The target is a bacterial YlxP-like protein.

Target sequence: MIVGIANIKLKFFTPHSLKEKRQIVKSLISKIMQHNVSVAEVGENDKWQLCELGIAAVGSDKKIVDSTFNSILKQIEQDGRAEIIDINIEIL

Starting binder: SSLLSKEEQKELRKLIKENKDEFKKAIKKLFKKAKGGVSFAVDGVEVEFKTAQEFLDAMDKLLEEEGDNPEEAAHLLAILALAIRLELKQ

Predicted complex (target, then binder):
């Protein structure tokens, strides 16, 4: 069993209020959970244009966990509502 | 389809029981930071924990019932690992 942790900082360009940002974040979390991961918003909760996500993945080996995180990063980029401004990935 | 073998599940249950107070502390800190709760999907069904107590109750149930749902157990363990890692980054 391999556990991976990703911390991802996001910047949004389109929201005009904290309420709009939170709607986008909730939508992104729903998409990310399609990858058999656990997701939490862990920072920047009170800012219109920022969000930090904590993501935990479990797999049979390191390559599976890495592939899961890479797919999530591509999904966020393809969604287009957020720019990824920082990524920290650890395999435990 | 199982992320954890039965032997791995037994070892992990032992580890959680032996360090229960430290794990509870880490989980409480995670939920303090996670305003919207912590969510994961099992077979396409979203499971959300809004409070640390909801998570801890689910963990206790899995520890007592011998892993009827290994995918759920793996996700609960991943959440625990996330909480511990976030505590260490203070």
């Amino acid at each position: 069993m391999i556990v991976g942790i990703a911390n991802i900082k996001l910047k949004f360009f389109t929201p005009h209020s904290l309420k709009e940002k939170r709607q986008i974040v909730k939508s992104l979390i729903s998409k990310i959970m399609q990858h058999n991961v656990s997701v939490a918003e862990v920072g920047e909760n009170d800012k219109w244009q920022l969000c930090e996500l904590g993501i935990a993945a479990v797999g049979s080996d390191k390559k599976i966990v890495d592939s899961t995180f890479n797919s999530i990063l591509k999904q966020i980029e393809q969604d287009g509502r957020a720019e990824i401004i920082d990524i920290n990935i650890e395999i435990l | 389809s199982s992320l954890l073998s039965k032997e791995e599940q037994k070892e992990l249950r032992k580890l959680i029981k032996e360090n229960k107070d430290e794990f509870k502390k880490a989980i409480k800190k995670l939920f303090k930071k996670a305003k919207g709760g912590v969510s994961f999907a099992v077979d396409g069904v979203e499971v959300e924990f809004k409070t640390a107590q909801e998570f801890l109750d689910a963990m206790d149930k899995l520890l007592e019932e011998e892993g009827d749902n290994p995918e759920e157990a793996a996700h609960l363990l991943a959440i625990l690992a996330l909480a511990i890692r976030l505590e260490l980054k203070q």

The structures, and whether each change helps or hurts binding, come from computation and have not been checked by experiment.

The first step, L12→R + G37→P in the binder, is predicted to be very harmful. L12 has no steady hold on the target and G37 only grazes target V39 and A40, yet the variant has no reliable binding pose. Proline may distort the loop leading into the binder's first strand, or arginine may unsettle its first helix.

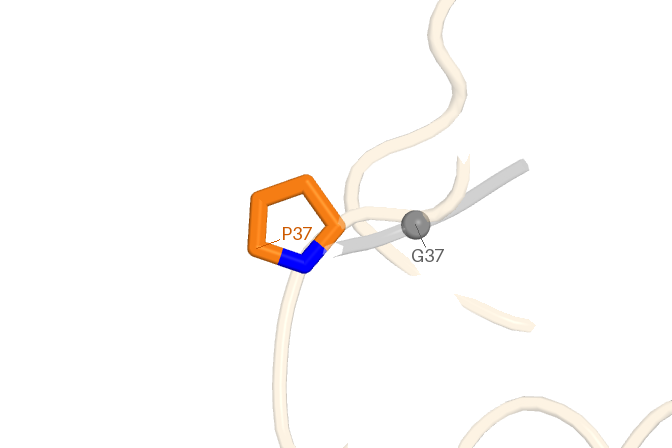
G37→P overlaid on the earlier pose, with old side chains gray, new ones orange and target residues blue, though none is near enough to appear here. Only one of the repeated predictions is pictured each time, with dashes for its possible hydrogen bonds; some don't hold up in repeat predictions, and the text doesn't count them.

H75→N + R85→K is computed to be unfavorable. In the binder's third helix, H75 rests against target N36 and V37, while R85 lies on target I5 and forms a salt bridge with target E90. Both replacements are shorter and may not reach as well, but the model cannot place this variant with confidence.

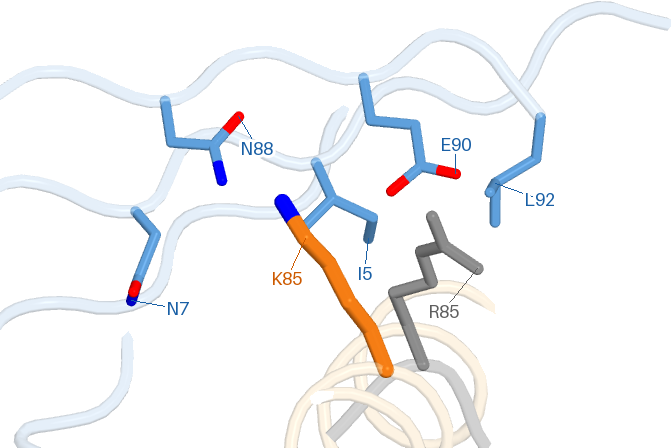
R85→K with target I5, N7, N88, E90 and L92.

On its own, H75→N is predicted to be strongly harmful, again leaving the pose uncertain. This mutation is therefore enough to do damage without K85. Asparagine can still form hydrogen bonds, so the loss may be the ring surface that histidine offers to target N36 and V37.

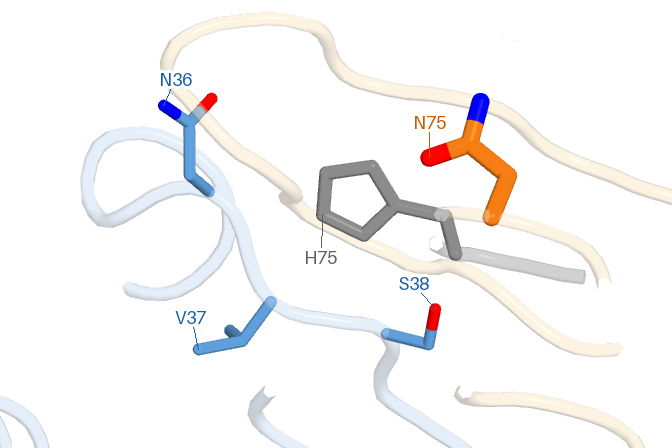
H75→N overlaid on the earlier pose, beside target N36, V37 and S38.

E8→W + E46→P is predicted to be harmless, with no real gain. Tryptophan in the first helix settles against target M1, which glutamate only brushed, while proline in the second strand gives up most of the contact with target M33. The two may cancel, or neither may matter much. The starting binder remains the working design.

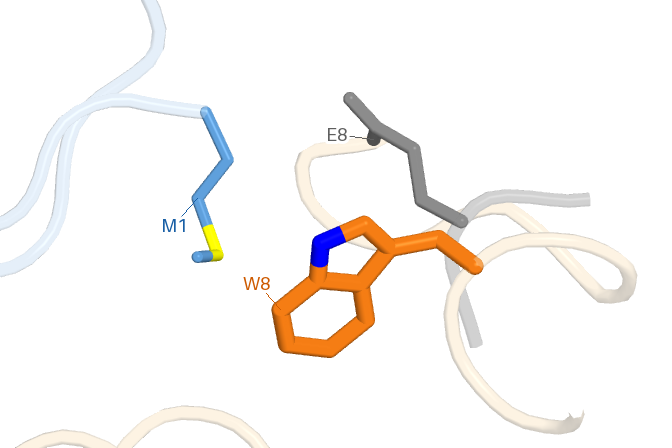
E8→W next to target M1.

Pairing E46→P + A78→K is computed to be highly unfavorable. Binder A78 sits against target A56, and the variant yields no trustworthy pose. Since P46 was tolerated a step ago, suspicion falls on the long, charged lysine, or on the combination, at least in this version of the binder.

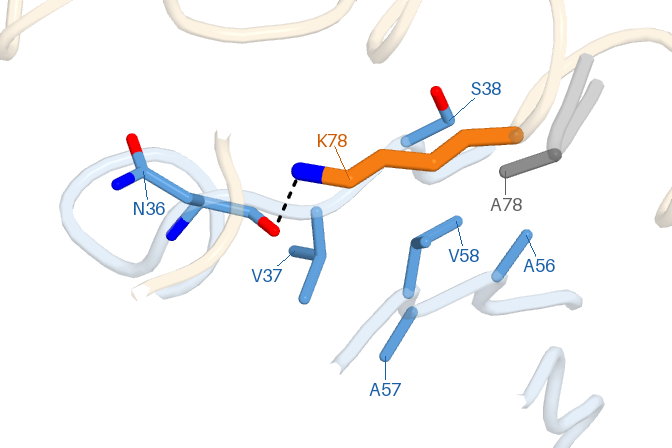
A78→K among target N36, V37, S38, A56, A57 and V58.

The prediction for L3→Y + A74→Y is harmful. Both original residues lean on target V58, one from the binder's opening loop and one from its third helix. Two aromatic rings may crowd that spot, although without a dependable pose this is only an inference.

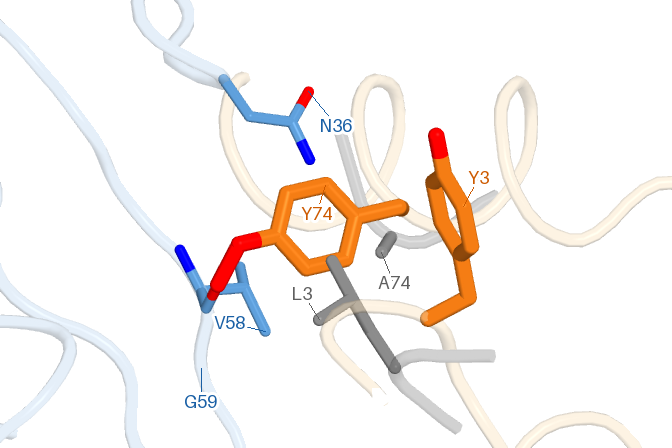
L3→Y and A74→Y near target N36, V58 and G59.

E8→H + I79→E is predicted to do substantial harm, and the binder's placement becomes uncertain. E8 has little contact with target M1 to lose, whereas I79 packs against target S38. Putting a charge where that hydrophobic side chain meets the target is the likelier problem, since a covered carboxylate has to give up its water.

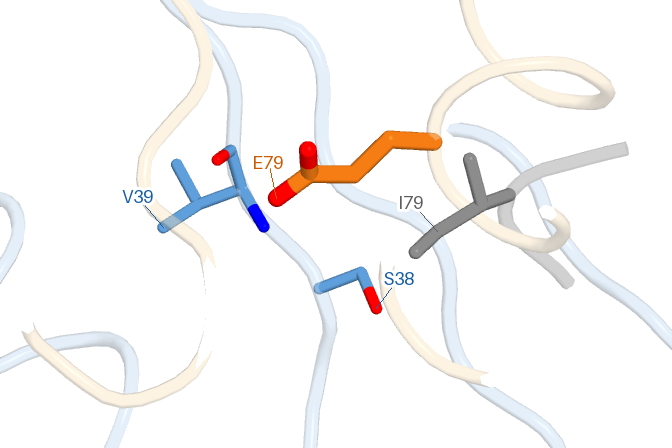
I79→E beside target S38 and V39.

I79→Y + A81→M is computed to be unfavorable. The pair replaces the isoleucine on target S38 and enlarges an alanine that just skims target V3, I5 and L92. No convincing pose emerges. The extra bulk could hold the third helix off the target's sheet, but either mutation might be responsible.

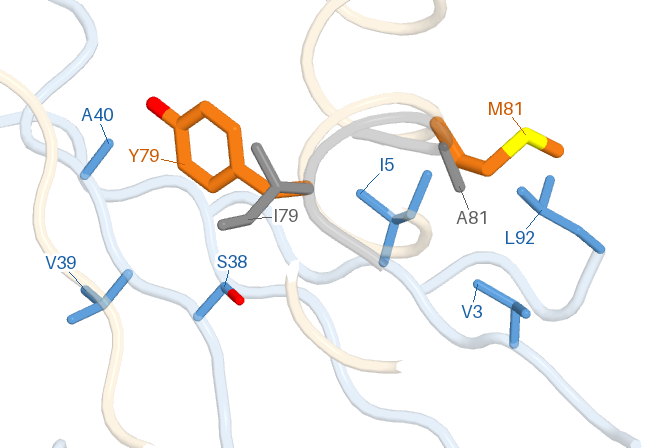
I79→Y and A81→M with target V3, I5, S38, V39, A40 and L92.

N69→S + E71→Q comes out as harmful in the prediction. Binder N69 makes no lasting target contact and E71 only brushes target N36, so the contacts do not explain why the pose becomes unreliable. These residues lie around the start of the third helix and may help stabilize it.

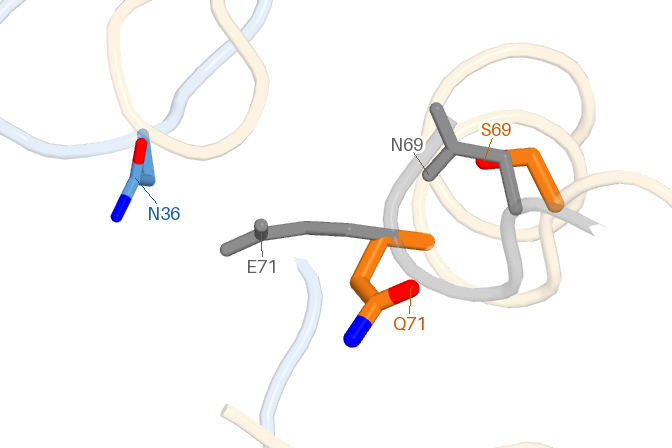
N69→S and E71→Q, with target N36.

Trimming two side chains with V38→A + E71→A is computed to be unfavorable, and the model finds no secure pose. V38, on the binder's first strand, covers target A40, and alanine offers less surface and suits a strand less well. However, this step also removes E71, as the previous one did, so the cause stays open.

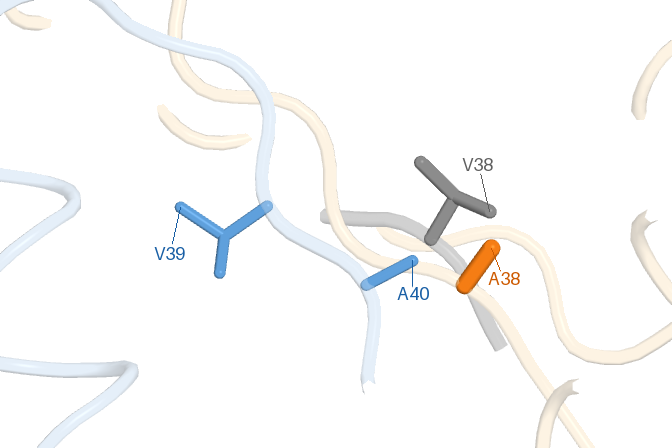
V38→A overlaid on the earlier pose, beside target V39 and A40.

V45→E + K89→R is predicted to be helpful, and both mutations enter the working design. Position 45, in the second strand, has no steady target contact before or after. K89 hydrogen-bonds to target N7 and N88, while R89 keeps only the bond to N7. These contacts do not account for the gain, and neither mutation can be credited alone.

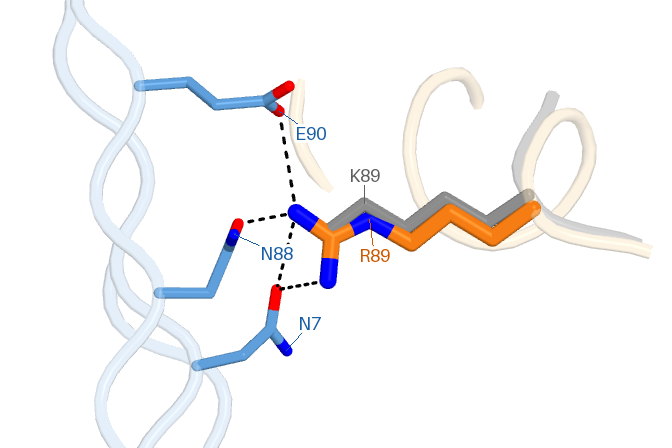
K89→R with target N7, N88 and E90.

R85→Y is computed to be favorable and is carried forward. In the working design, the arginine lies against target E90 and forms a salt bridge with it. Tyrosine gives up the charge pairing but packs against both E90 and target I5. A broad ring covering the hydrophobic isoleucine seems to be worth more here than the salt bridge.

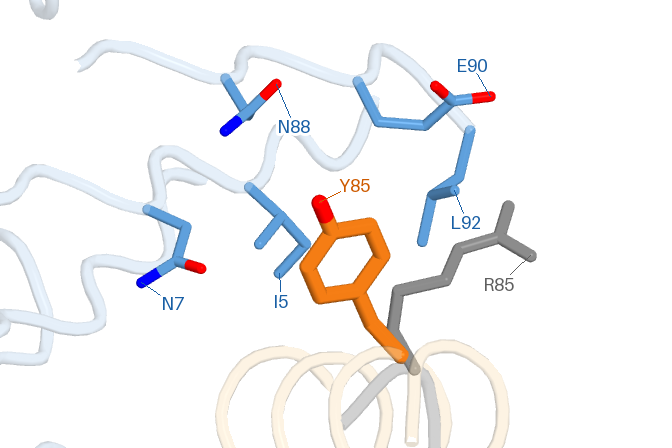
R85→Y with target I5, N7, N88, E90 and L92.

With G36→D the prediction is helpful, so the aspartate stays. The glycine had no steady target contact, and its replacement lands near target E41, a like charge that should repel it. The benefit may be indirect, perhaps through a less flexible loop. Elsewhere, binder E8 now meets target M1 and binder A41 meets target M33, while binder H75 leaves target N36.

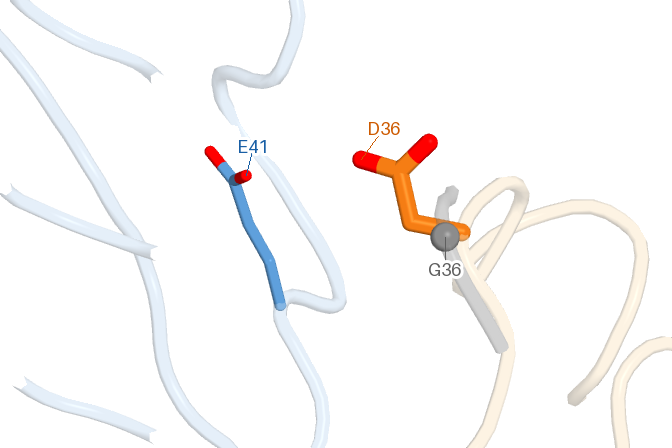
G36→D near target E41.

A41→M + E46→P is computed to be strongly favorable, and the working design takes both. On the first strand, alanine reached only target M33, whereas the long, flexible methionine lies across M33 and Q34 of that target helix. P46 loosens its own contact with M33, and binder H75 gains packing against target V37 and a hydrogen bond to target S38. Methionine is the plausible driver, though it is not tested alone.

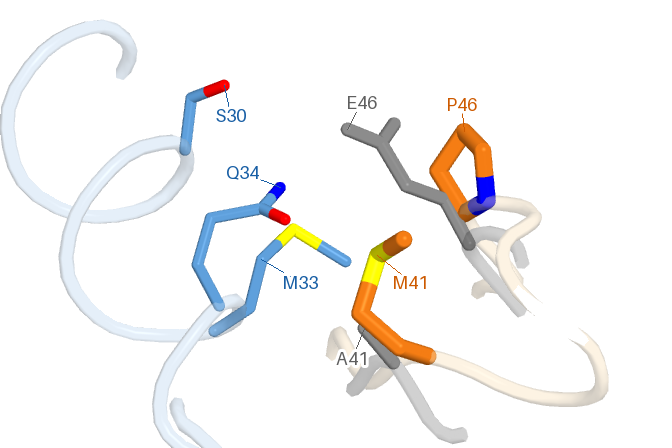
A41→M and E46→P with target S30, M33 and Q34.

L4→S + M41→L is predicted to be harmful. Leucine at 41 still touches target M33 and Q34, but the small, polar serine loses L4's contact with target M1. Binder E8 also leaves M1, and binder L77 leaves target V3 and V58, although binder A74 picks up V58. This points to a loosened hydrophobic patch around L4, without ruling out a poorer fit at 41.

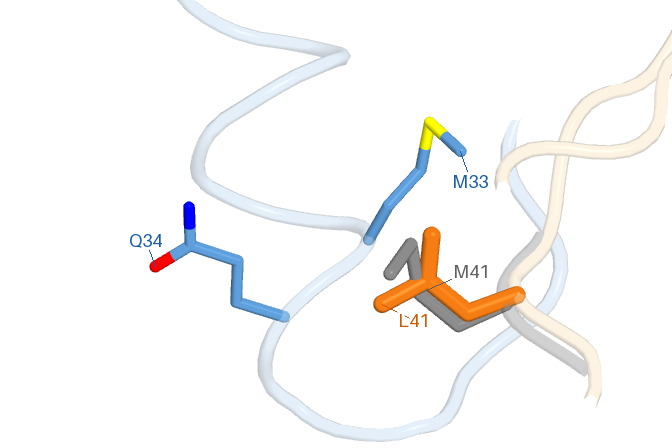
M41→L against target M33 and Q34.

S2→N + A78→K is predicted to be harmless but no better, and is not kept. N2 makes fuller contact with target N36 than serine did. K78 extends the alanine's contact with target A56 to A57 and V58, and hydrogen-bonds to the backbone of N36. Binder P46 regains target M33, but binder H75 loses target V37 and S38, and binder I79 loses S38. Lysine can evidently fit in this version of the binder, apparently by trading away its neighbors' contacts.

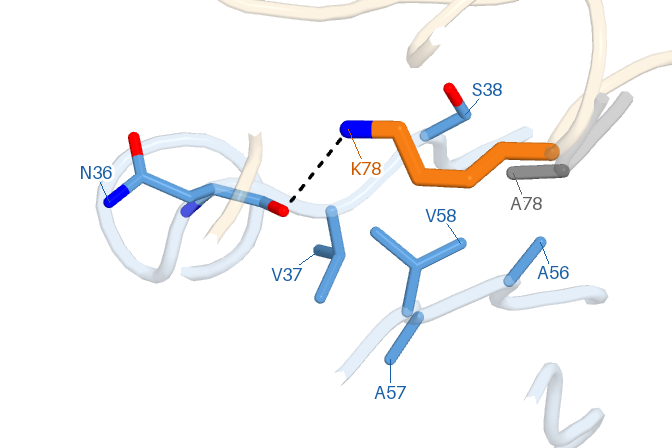
A78→K with target N36, V37, S38, A56, A57 and V58.

L12→V is computed to be unfavorable, although neither residue has a steady target contact. Valine is shorter and less suited to a helix, so it may shift the binder's own packing. In keeping with that, binder E8 comes off target M1 and binder L77 off target V58, while binder H75 regains target N36.

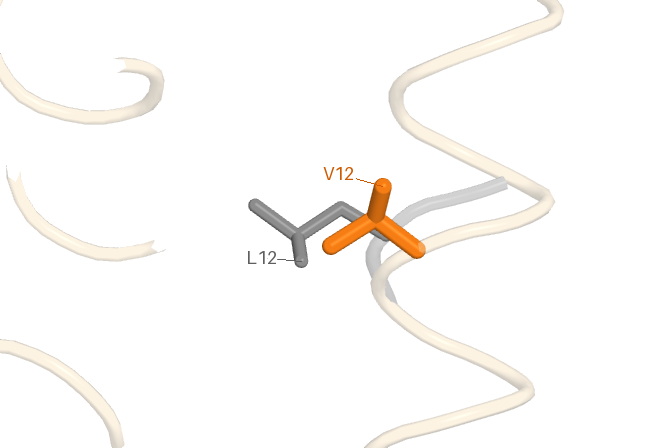
L12→V, with no target residue close enough to show.

For L12→V + A78→K the prediction is harmless, leaving the working design unchanged. V12 grazes target M1, and K78 again spans target A56, A57 and V58 and bonds to the N36 backbone. Binder P46 regains target M33, while binder H75 loses target V37 and S38 and binder L77 loses target V58. As L12→V alone was unfavorable, the lysine appears to offset its cost.

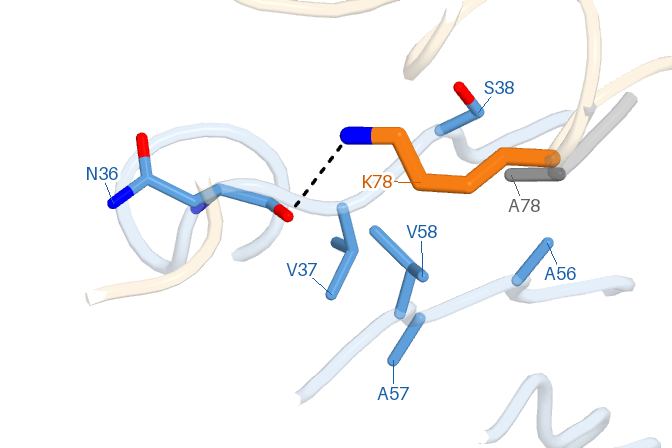
A78→K in the L12→V variant, with target N36, V37, S38, A56, A57 and V58.

The best design overall carries G36→D + A41→M + V45→E + E46→P + R85→Y + K89→R. It has a confidently modelled interface and is predicted to bind far better than the starting binder.

Final binder: SSLLSKEEQKELRKLIKENKDEFKKAIKKLFKKAKDGVSFMVDGEPVEFKTAQEFLDAMDKLLEEEGDNPEEAAHLLAILALAIYLELRQ

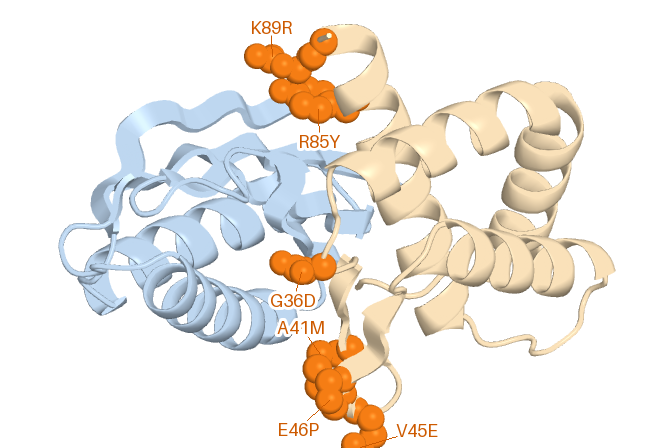
The whole final complex, with the target pale blue, the binder pale orange and the changed side chains as orange spheres.

Against this target, the predictions favor a binder that pairs a strand with the edge of the target's sheet and lays a mostly hydrophobic helix across its face. On the strand, binder S39 hydrogen-bonds backbone to backbone with target V39, flanked by binder V38 and F40 on target A40 and S38. A long nonpolar side chain at 41, methionine in the best design, covers target M33 and Q34.

Along the helix, the predictions favor histidine at 75 against target V37 and S38, and an aromatic ring at 85 over target I5, N7 and E90. Aliphatic residues fill in the rest: binder L77 on target M1, V3 and V58, binder I79 on target S38, binder L82 on target I5 and G54, and binder L86 on target V42. Alanine suffices at 78, where lysine's effect depends on the rest of the binder. Away from this helix, binder L4 covers target M1, and L12 and D36 seem to help indirectly.

The clearest things to avoid are asparagine at 75 and an uncompensated valine at 12. With less certainty, because they were tried only in pairs, the predictions also disfavor charge or extra bulk at 79, large rings around target V58, proline at 37, smaller side chains at 4 and 38, and the loss of binder E71.